# Designing a minibinder against a Gemmata plasmid stabilization system protein

Target, a plasmid stabilization system protein from Gemmata: MRCTVVWRETALQQLAEIWMGATDRETVNRAVDNVDAELLDDPDQKGEDYFGDRYILNSVIWALYHVVPGDLMVHVLQVGRIGIDRPHERAP

Starting binder: SSAEKRRKAAKALRRIMLTKLVKRYQVERAREDGGEPDAEDLREVLSRVYENEEDDDVEDILEELIAAAFDEEKWEEKYEEAVEELREILQ

A model of the two together, with the target as the first chain:
Amino acid sequence: MRCTVVWRETALQQLAEIWMGATDRETVNRAVDNVDAELLDDPDQKGEDYFGDRYILNSVIWALYHVVPGDLMVHVLQVGRIGIDRPHERAP
Amino acid sequence: SSAEKRRKAAKALRRIMLTKLVKRYQVERAREDGGEPDAEDLREVLSRVYENEEDDDVEDILEELIAAAFDEEKWEEKYEEAVEELREILQ
Repeated sequence: MRCTVVWRETALQQLAEIWMGATDRETVNRAVDNVDAELLDDPDQKGEDYFGDRYILNSVIWALYHVVPGDLMVHVLQVGRIGIDRPHERAP
Repeated sequence: SSAEKRRKAAKALRRIMLTKLVKRYQVERAREDGGEPDAEDLREVLSRVYENEEDDDVEDILEELIAAAFDEEKWEEKYEEAVEELREILQ
């Protein structure tokens, strides 16, 4: 199932915060590209369940996403740094 | 301010993500349909992607990305512009 991956505004702002604070921005960029590519194919068969949404981890980040199978779309809802941020916690 | 920089960085990241999305969509349609991507299909997909209301900046961005989808040199220009915006925010 080939999908269109869309990053929602909240996730983009979270990613911006991560990118601005990163010591190694190339690693963040690669992790984002990998998440994007992972969610492109069969996103409903990847990641772990999280209260009706799903999340995956890649390198230094995790991404919380929602699959809309009828539209072949994936919405990236949140991102965070592994070991620092959590999906149910919000940045201050 | 940090909040202002974050908003500007998020806008630049959005442009980067959308530029990549348009290119990926164009490449995939070429493989499926024998190399004849349709600008109307791109317009429809990009409109759905935003789910946003009328915003003059968004409409301008969408038209630029659709035009770039059929011109590799334009695609590279739009991608480089977005990356440079992000770099400038961080100085």

All structures and outcomes here are computed predictions about the binding interface, not measurements.

## Gly35Ala/Glu63Asp

Q: Is the Gly35Ala/Glu63Asp mutant predicted to be a better binder than the starting design?

A: No, it is predicted to be worse, with no reliable docking arrangement. Neither the binder's loop residue Gly35 nor its third-helix Glu63 touches the target consistently, so contacts do not explain the loss. The starting design stays.

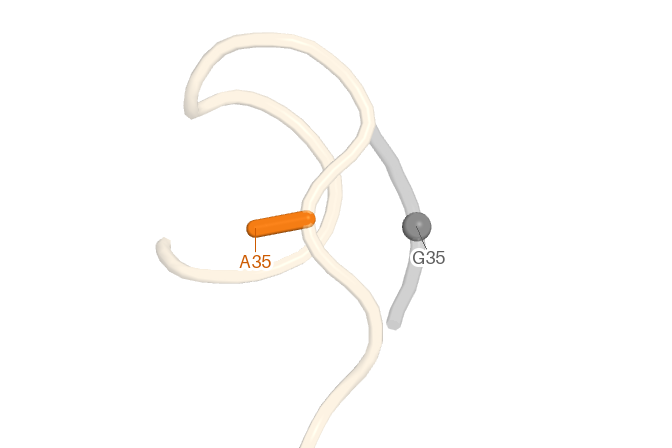
Gly35Ala overlaid on the earlier pose, with the old side chain gray, the new one orange, and no target residue (blue in close-ups) near enough to draw. Dashes in these pictures mark polar contacts in a single prediction; some don't hold up in repeat predictions, and the text doesn't count them.

## Ala10Met

Q: Is Ala10Met expected to make a stronger binder?

A: No, a much weaker one is predicted. Ala10, in the binder's first helix, rests against target Leu12 and Gln13, whereas the mutant cannot be placed with confidence. Methionine probably needs more room than this spot offers, and it is dropped.

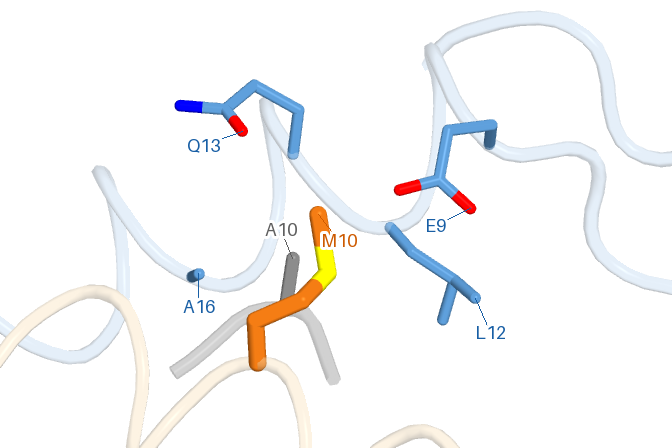
Ala10Met beside target Glu9, Leu12, Gln13 and Ala16.

## Ala10Met/Leu13Ile

Q: Does Ala10Met/Leu13Ile leave predicted binding unchanged?

A: No, modelled binding falls below that of the starting design, which stays. Binder Leu13, a turn beyond Ala10, originally lies against target Leu15 and Ala16. Isoleucine keeps the hydrophobic character, and the drop is milder than with Ala10Met alone, but the pose remains uncertain.

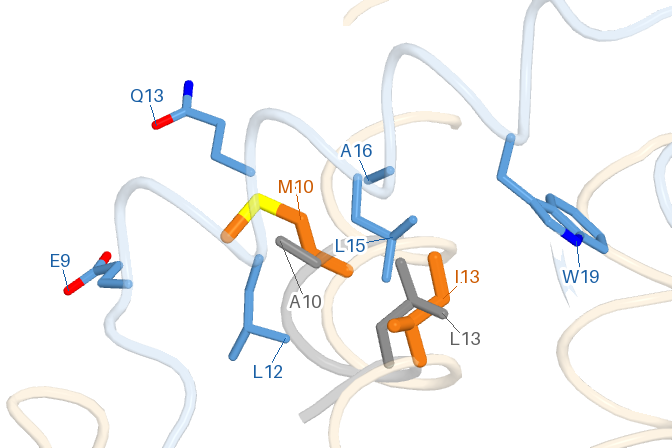
Leu13Ile and Ala10Met among target Leu12, Gln13, Leu15, Ala16 and Trp19.

## Arg14Asn/Glu28Asp/Leu90Tyr

Q: Would Arg14Asn/Glu28Asp/Leu90Tyr make the binder better?

A: Probably not; it looks worse in the prediction, has no dependable pose and is set aside. In the binder's first helix, Arg14 pairs with target Glu9 and leans on Leu12, while Glu28 pairs with target Arg2. Binder Leu90, near the C-terminus, contacts target Trp19, Met20 and Arg25. The lost positive charge, shorter acid or bulkier ring could each contribute.

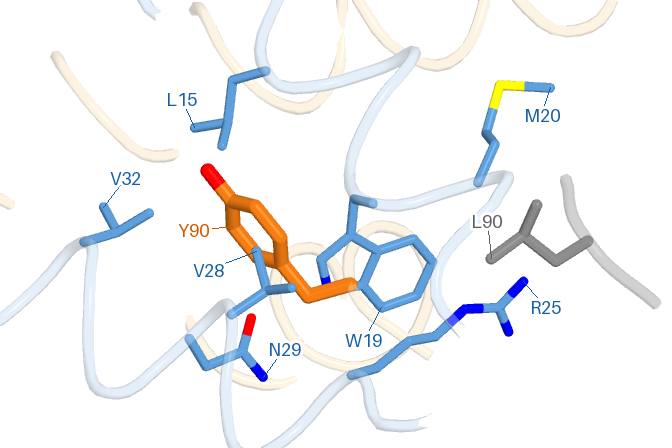
Leu90Tyr overlaid on the earlier pose, near target Trp19, Met20 and Arg25.

## Asn52His

Q: Would Asn52His hurt the binder's grip on the target?

A: No, it is predicted to improve it. Asn52, in a binder loop, has no lasting partner, but histidine reaches target His75. Its larger, flat ring plausibly extends the contact surface. This mutant becomes the best design so far.

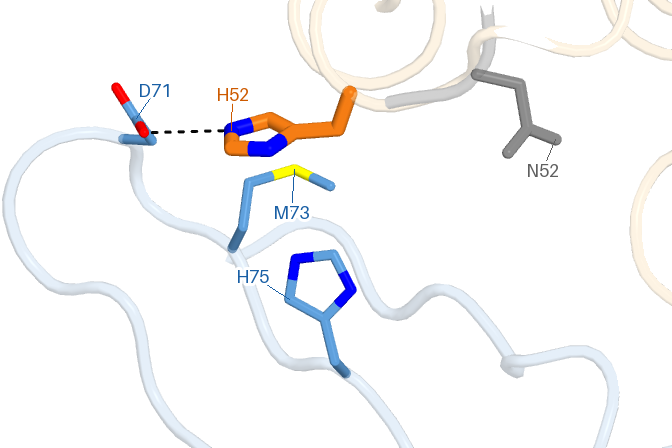
Asn52His near target Asp71, Met73 and His75, with the old binder overlaid on the new pose.

## Ala12Leu/Leu13Phe

Q: Is Ala12Leu/Leu13Phe predicted to outperform the best design so far?

A: Yes, it is predicted to bind better. Binder position 12 makes no consistent target contact before or after. Phe13 keeps leucine's contacts with target Leu15 and Ala16 and adds Trp19, while binder Arg6 gains target Ala16. An aromatic ring seems well suited to this hydrophobic patch, although neither mutation is tested alone. Both carry forward.

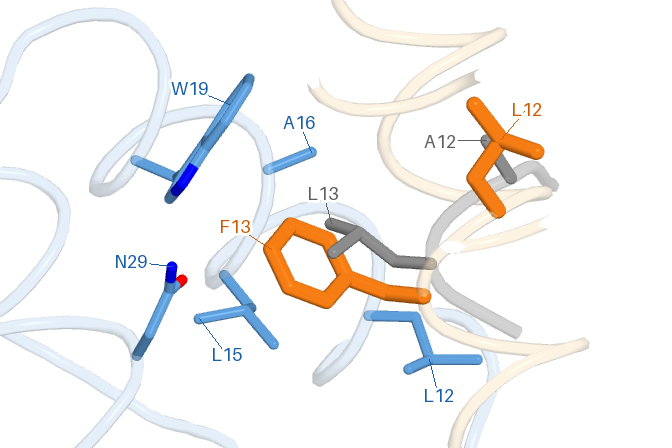
Leu13Phe and Ala12Leu, with target Leu15, Ala16 and Trp19.

## Ala10Arg/Lys20Leu

Q: Is the Ala10Arg/Lys20Leu mutant expected to be a stronger binder?

A: No, it is modelled as far weaker, without a trustworthy pose. Arginine, like methionine earlier, may crowd the place where binder Ala10 meets target Leu12 and Gln13. Further along the first helix, leucine cannot reproduce Lys20's salt bridge to target Asp33. Either could be costly, and neither is kept.

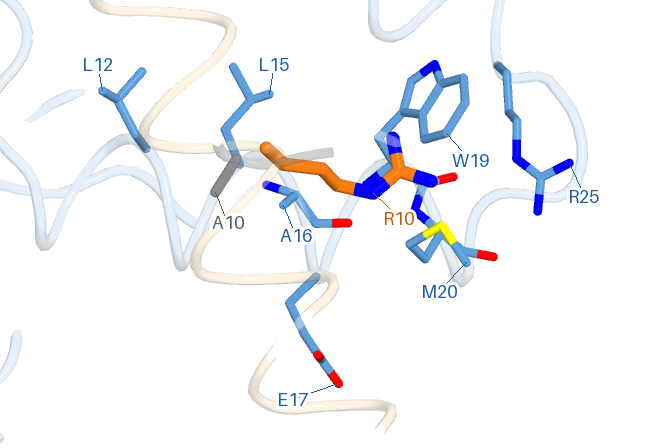
Ala10Arg overlaid on the earlier pose, near target Leu12, Leu15 and Ala16.

## Arg6Ala/Arg14Lys/Lys20Leu

Q: Does Arg6Ala/Arg14Lys/Lys20Leu leave predicted binding unchanged?

A: No, computed binding drops sharply and the placement becomes unreliable. In the best design so far, which stands, binder Arg6 lies along target Ala16 and Glu17, Arg14 engages target Glu9 and Leu12, and Lys20 pairs with target Asp33. Lys14 preserves its charge, but the other mutations remove positive charge facing an acidic surface. That may explain the loss, though the individual effects cannot be separated.

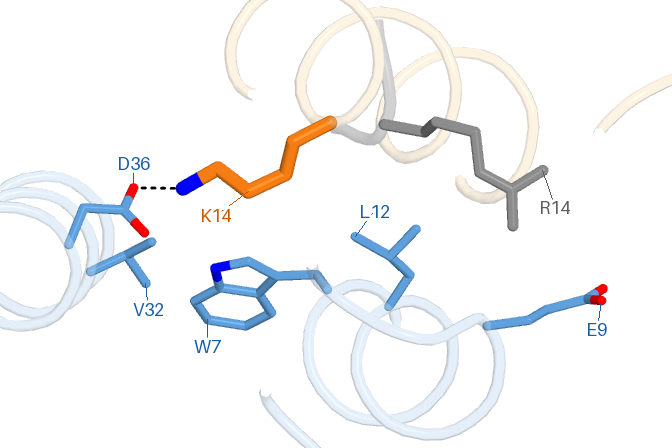
Arg14Lys near target Trp7, Glu9 and Leu12.

## Glu54Asp/Leu90Pro

Q: Would Glu54Asp/Leu90Pro make the binder better?

A: Probably, yes; predicted binding improves. Binder loop position 54 has no regular partner with either acid. Leu90 rests on target Trp19 and Arg25, whereas proline only grazes Met20 and Arg25. However, binder Ile89 now contacts target Trp19 and forms a backbone hydrogen bond to Arg25, and binder Ala9 gains target Met20. Proline's constrained backbone may help seat the tail, though its effect is not isolated. Both mutations carry forward.

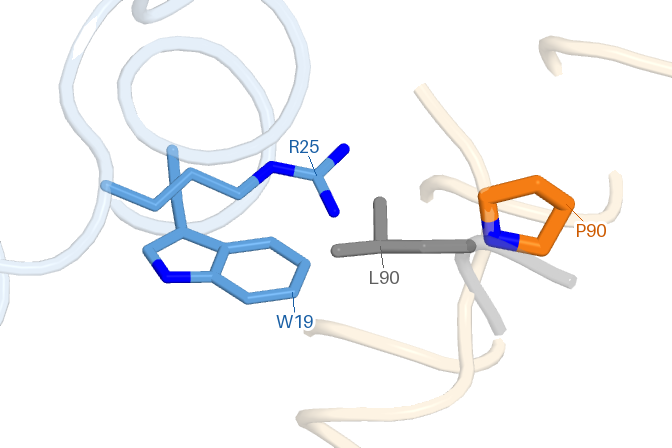
Leu90Pro beside target Trp19 and Arg25.

## Met17Asp/Arg24Glu

Q: Would Met17Asp/Arg24Glu hurt the binder's grip?

A: Yes, it is predicted to weaken binding greatly, leaving no credible pose. In the binder's first helix, Met17 sits against target Trp7, and Arg24 forms a salt bridge with target Asp36 while touching Leu40. The mutations would put a charge against a hydrophobic ring and turn an attraction into a repulsion. Both are plausible liabilities, and both are discarded.

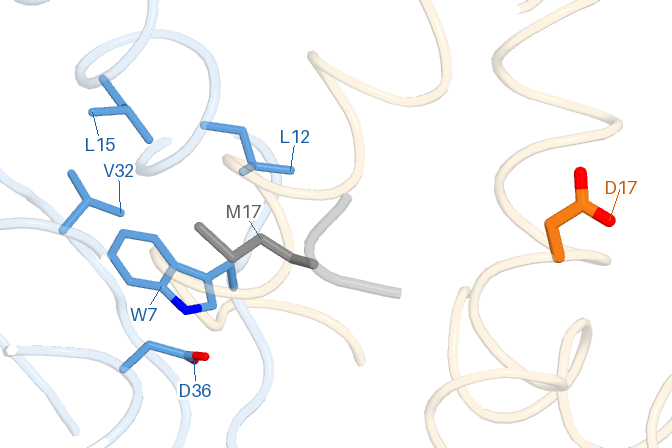
Met17Asp overlaid on the earlier pose, near target Trp7, Val32 and Asp36.

## Val49Ala/Leu86Val

Q: Is Val49Ala/Leu86Val predicted to be the better binder here?

A: No, it is predicted to be far worse. Val49, in the binder's second helix, nestles against target Val6, but alanine only brushes Val6 and Met73. In the fourth helix, Val86 retains leucine's contact with target Trp19. The binder shifts, however, and its Ala9 loses that tryptophan. The smaller side chains probably leave the interface underfilled, and the best design so far is unchanged.

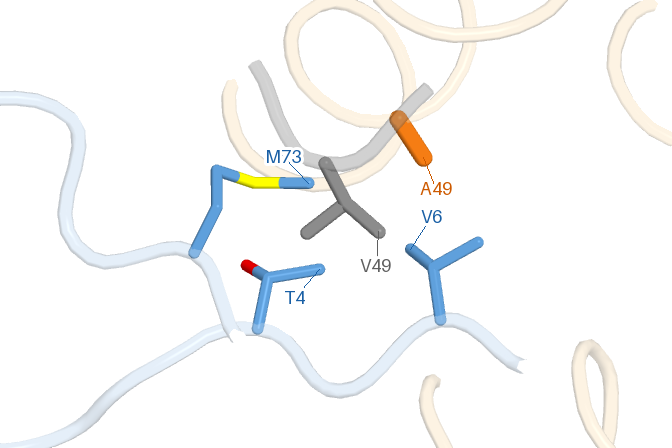
Val49Ala near target Thr4, Val6 and Met73, with the old binder overlaid on the new pose.

## Tyr50Glu

Q: Is Tyr50Glu expected to make a stronger binder?

A: No, predicted binding is much weaker, with no convincing pose, so tyrosine stays. Tyr50, in the binder's second helix, only skims target Trp7, which hardly explains such a loss. The ring may support the binder's own fold, or an acid may be unwelcome near target Glu9.

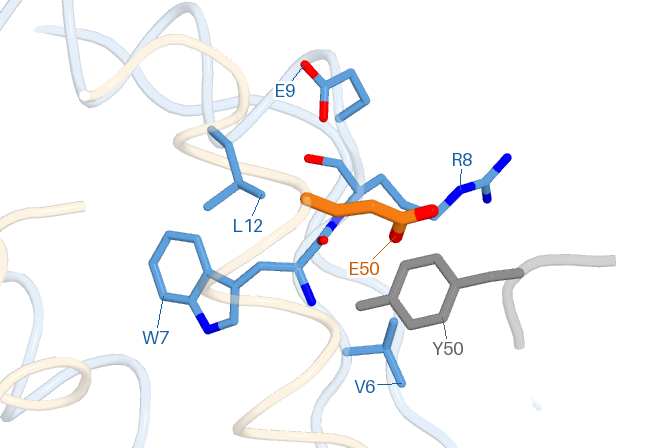
Tyr50Glu overlaid on the earlier pose, near target Val6, Trp7 and Glu9.

## Ser2Arg/Met17Leu/Val45Phe

Q: Does Ser2Arg/Met17Leu/Val45Phe leave predicted binding unchanged?

A: No, modelled binding goes up. Binder Ser2 and Val45 have no stable partners, but Arg2, in the first helix, pairs with target Glu17 and lies against Met20, and Phe45, in the second, reaches target Thr4. Binder Leu17 keeps methionine's contact with target Trp7 and adds Asp36.

Binder Pro90 also gains a backbone hydrogen bond to target Arg25, while binder Ala9 and Ile89 lose target Met20 and binder Phe13 loses target Ala16. The added charge pairing and packing apparently outweigh these losses. No single mutation can take the credit, and all three carry forward.

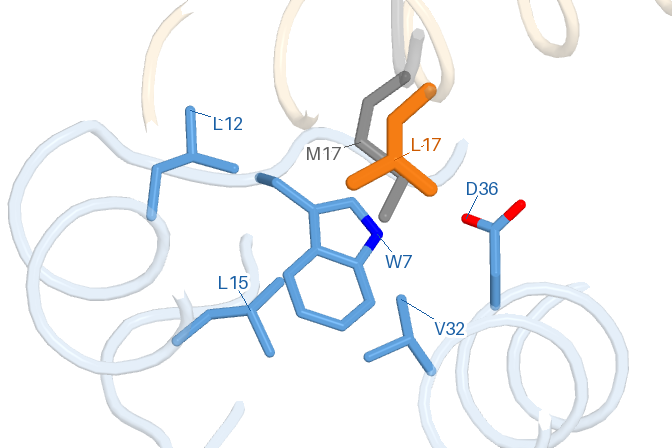
Met17Leu near target Trp7, Val32 and Asp36.

## Glu28Asp

Q: Would Glu28Asp make the binder better?

A: Probably not; predicted binding looks about the same. The shorter acid, in the binder's first helix, still pairs with target Arg2, although binder Ala10 loses target Gln13. Charge seems to matter more than length here, hinting that the earlier Arg14Asn/Glu28Asp/Leu90Tyr mutant suffered from its other mutations. Glu28 stays.

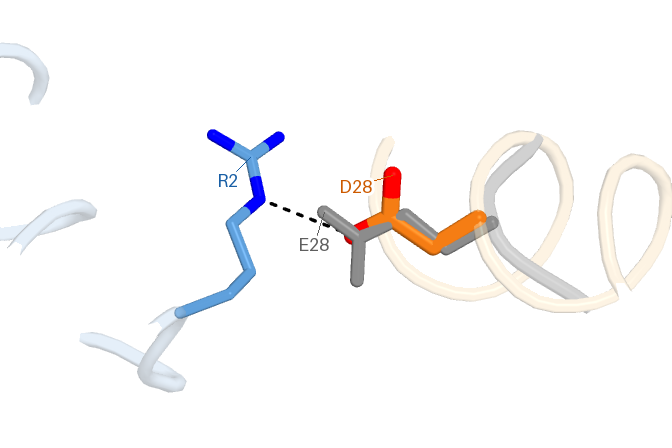
Glu28Asp beside target Arg2.

## Arg24Tyr/Asp38Glu

Q: Would Arg24Tyr/Asp38Glu hurt the binder's grip?

A: Yes, it is expected to weaken binding severely, and the pose is doubtful. Tyrosine might cover target Leu40 as binder Arg24 does, but it cannot replace the salt bridge to target Asp36. Binder Asp38, in a loop, has no persistent target contact, making Arg24Tyr the likelier cause. Neither is kept.

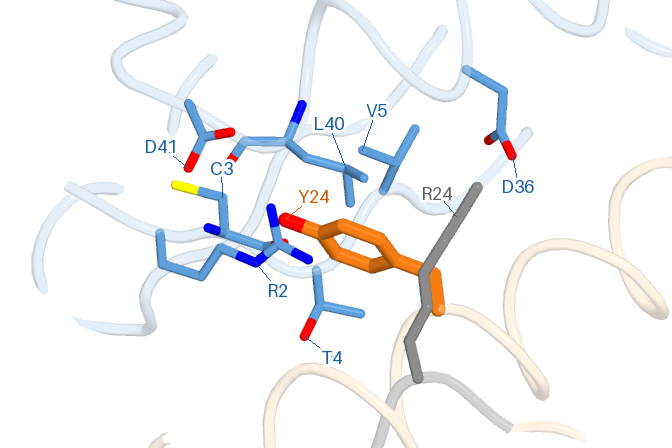
Arg24Tyr overlaid on the earlier pose, near target Asp36, Leu40 and Asp41.

## Arg24Tyr/Glu53Val

Q: Is Arg24Tyr/Glu53Val predicted to beat the best design so far?

A: No, it is predicted to be far worse, again without a reliable pose, and is dropped. Besides the charge pairing with target Asp36, this mutant gives up the salt bridge from binder loop residue Glu53 to target Arg8. Every mutant replacing binder Arg24 fares very poorly, suggesting that the arginine matters, though it is never changed alone.

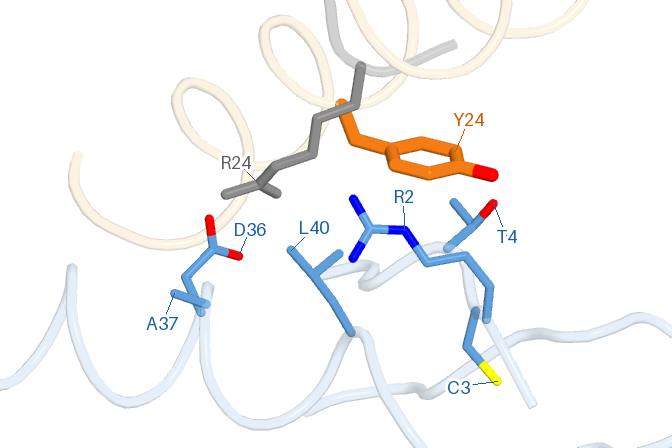
Arg24Tyr overlaid on the earlier pose, near target Thr4, Asp36 and Leu40.

## The final design

The best design overall carries Ser2Arg/Ala12Leu/Leu13Phe/Met17Leu/Val45Phe/Asn52His/Glu54Asp/Leu90Pro. It is predicted to bind far better than the starting design, with a confidently modelled interface.

Final binder: SRAEKRRKAAKLFRRILLTKLVKRYQVERAREDGGEPDAEDLREFLSRVYEHEDDDDVEDILEELIAAAFDEEKWEEKYEEAVEELREIPQ

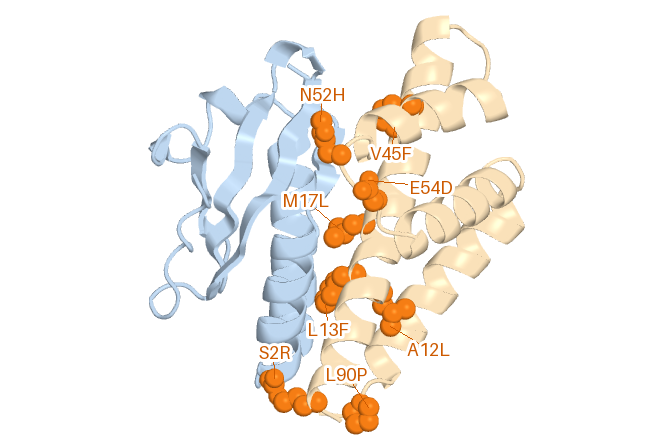
The final complex, with the target pale blue, the binder pale orange, and side chains that differ from the start as orange spheres.

## What this target wants from a binder

The predictions favor a first helix that carries much of the interface through hydrophobic packing flanked by complementary charges. Binder Phe13 meets target Leu15 and Trp19, and binder Leu17 meets target Trp7, while binder position 10 appears to need a small side chain such as alanine. Binder Arg2, Arg14, Lys20 and Arg24 pair with target Glu17, Glu9, Asp33 and Asp36, respectively. Either acid at binder position 28 serves target Arg2.

Elsewhere, the models favor substantial hydrophobic or aromatic side chains at binder positions 45, 49 and 50, against target Thr4 and Val6. Histidine is favored at binder position 52, although its His75 contact is not evident in the final model. Binder Glu53 and Arg87 pair with target Arg8 and Glu26. Binder Leu86 and Ile89 cover target Trp19, while the backbone of Ile89 and Pro90 hydrogen bonds to target Arg25.

The predictions argue against enlarging binder position 10 or placing an acid at 50. Less directly, since these mutations come in combination, they disfavor an acid at 17, shrinking both 49 and 86, and removing the first helix's positive charges, especially Arg24.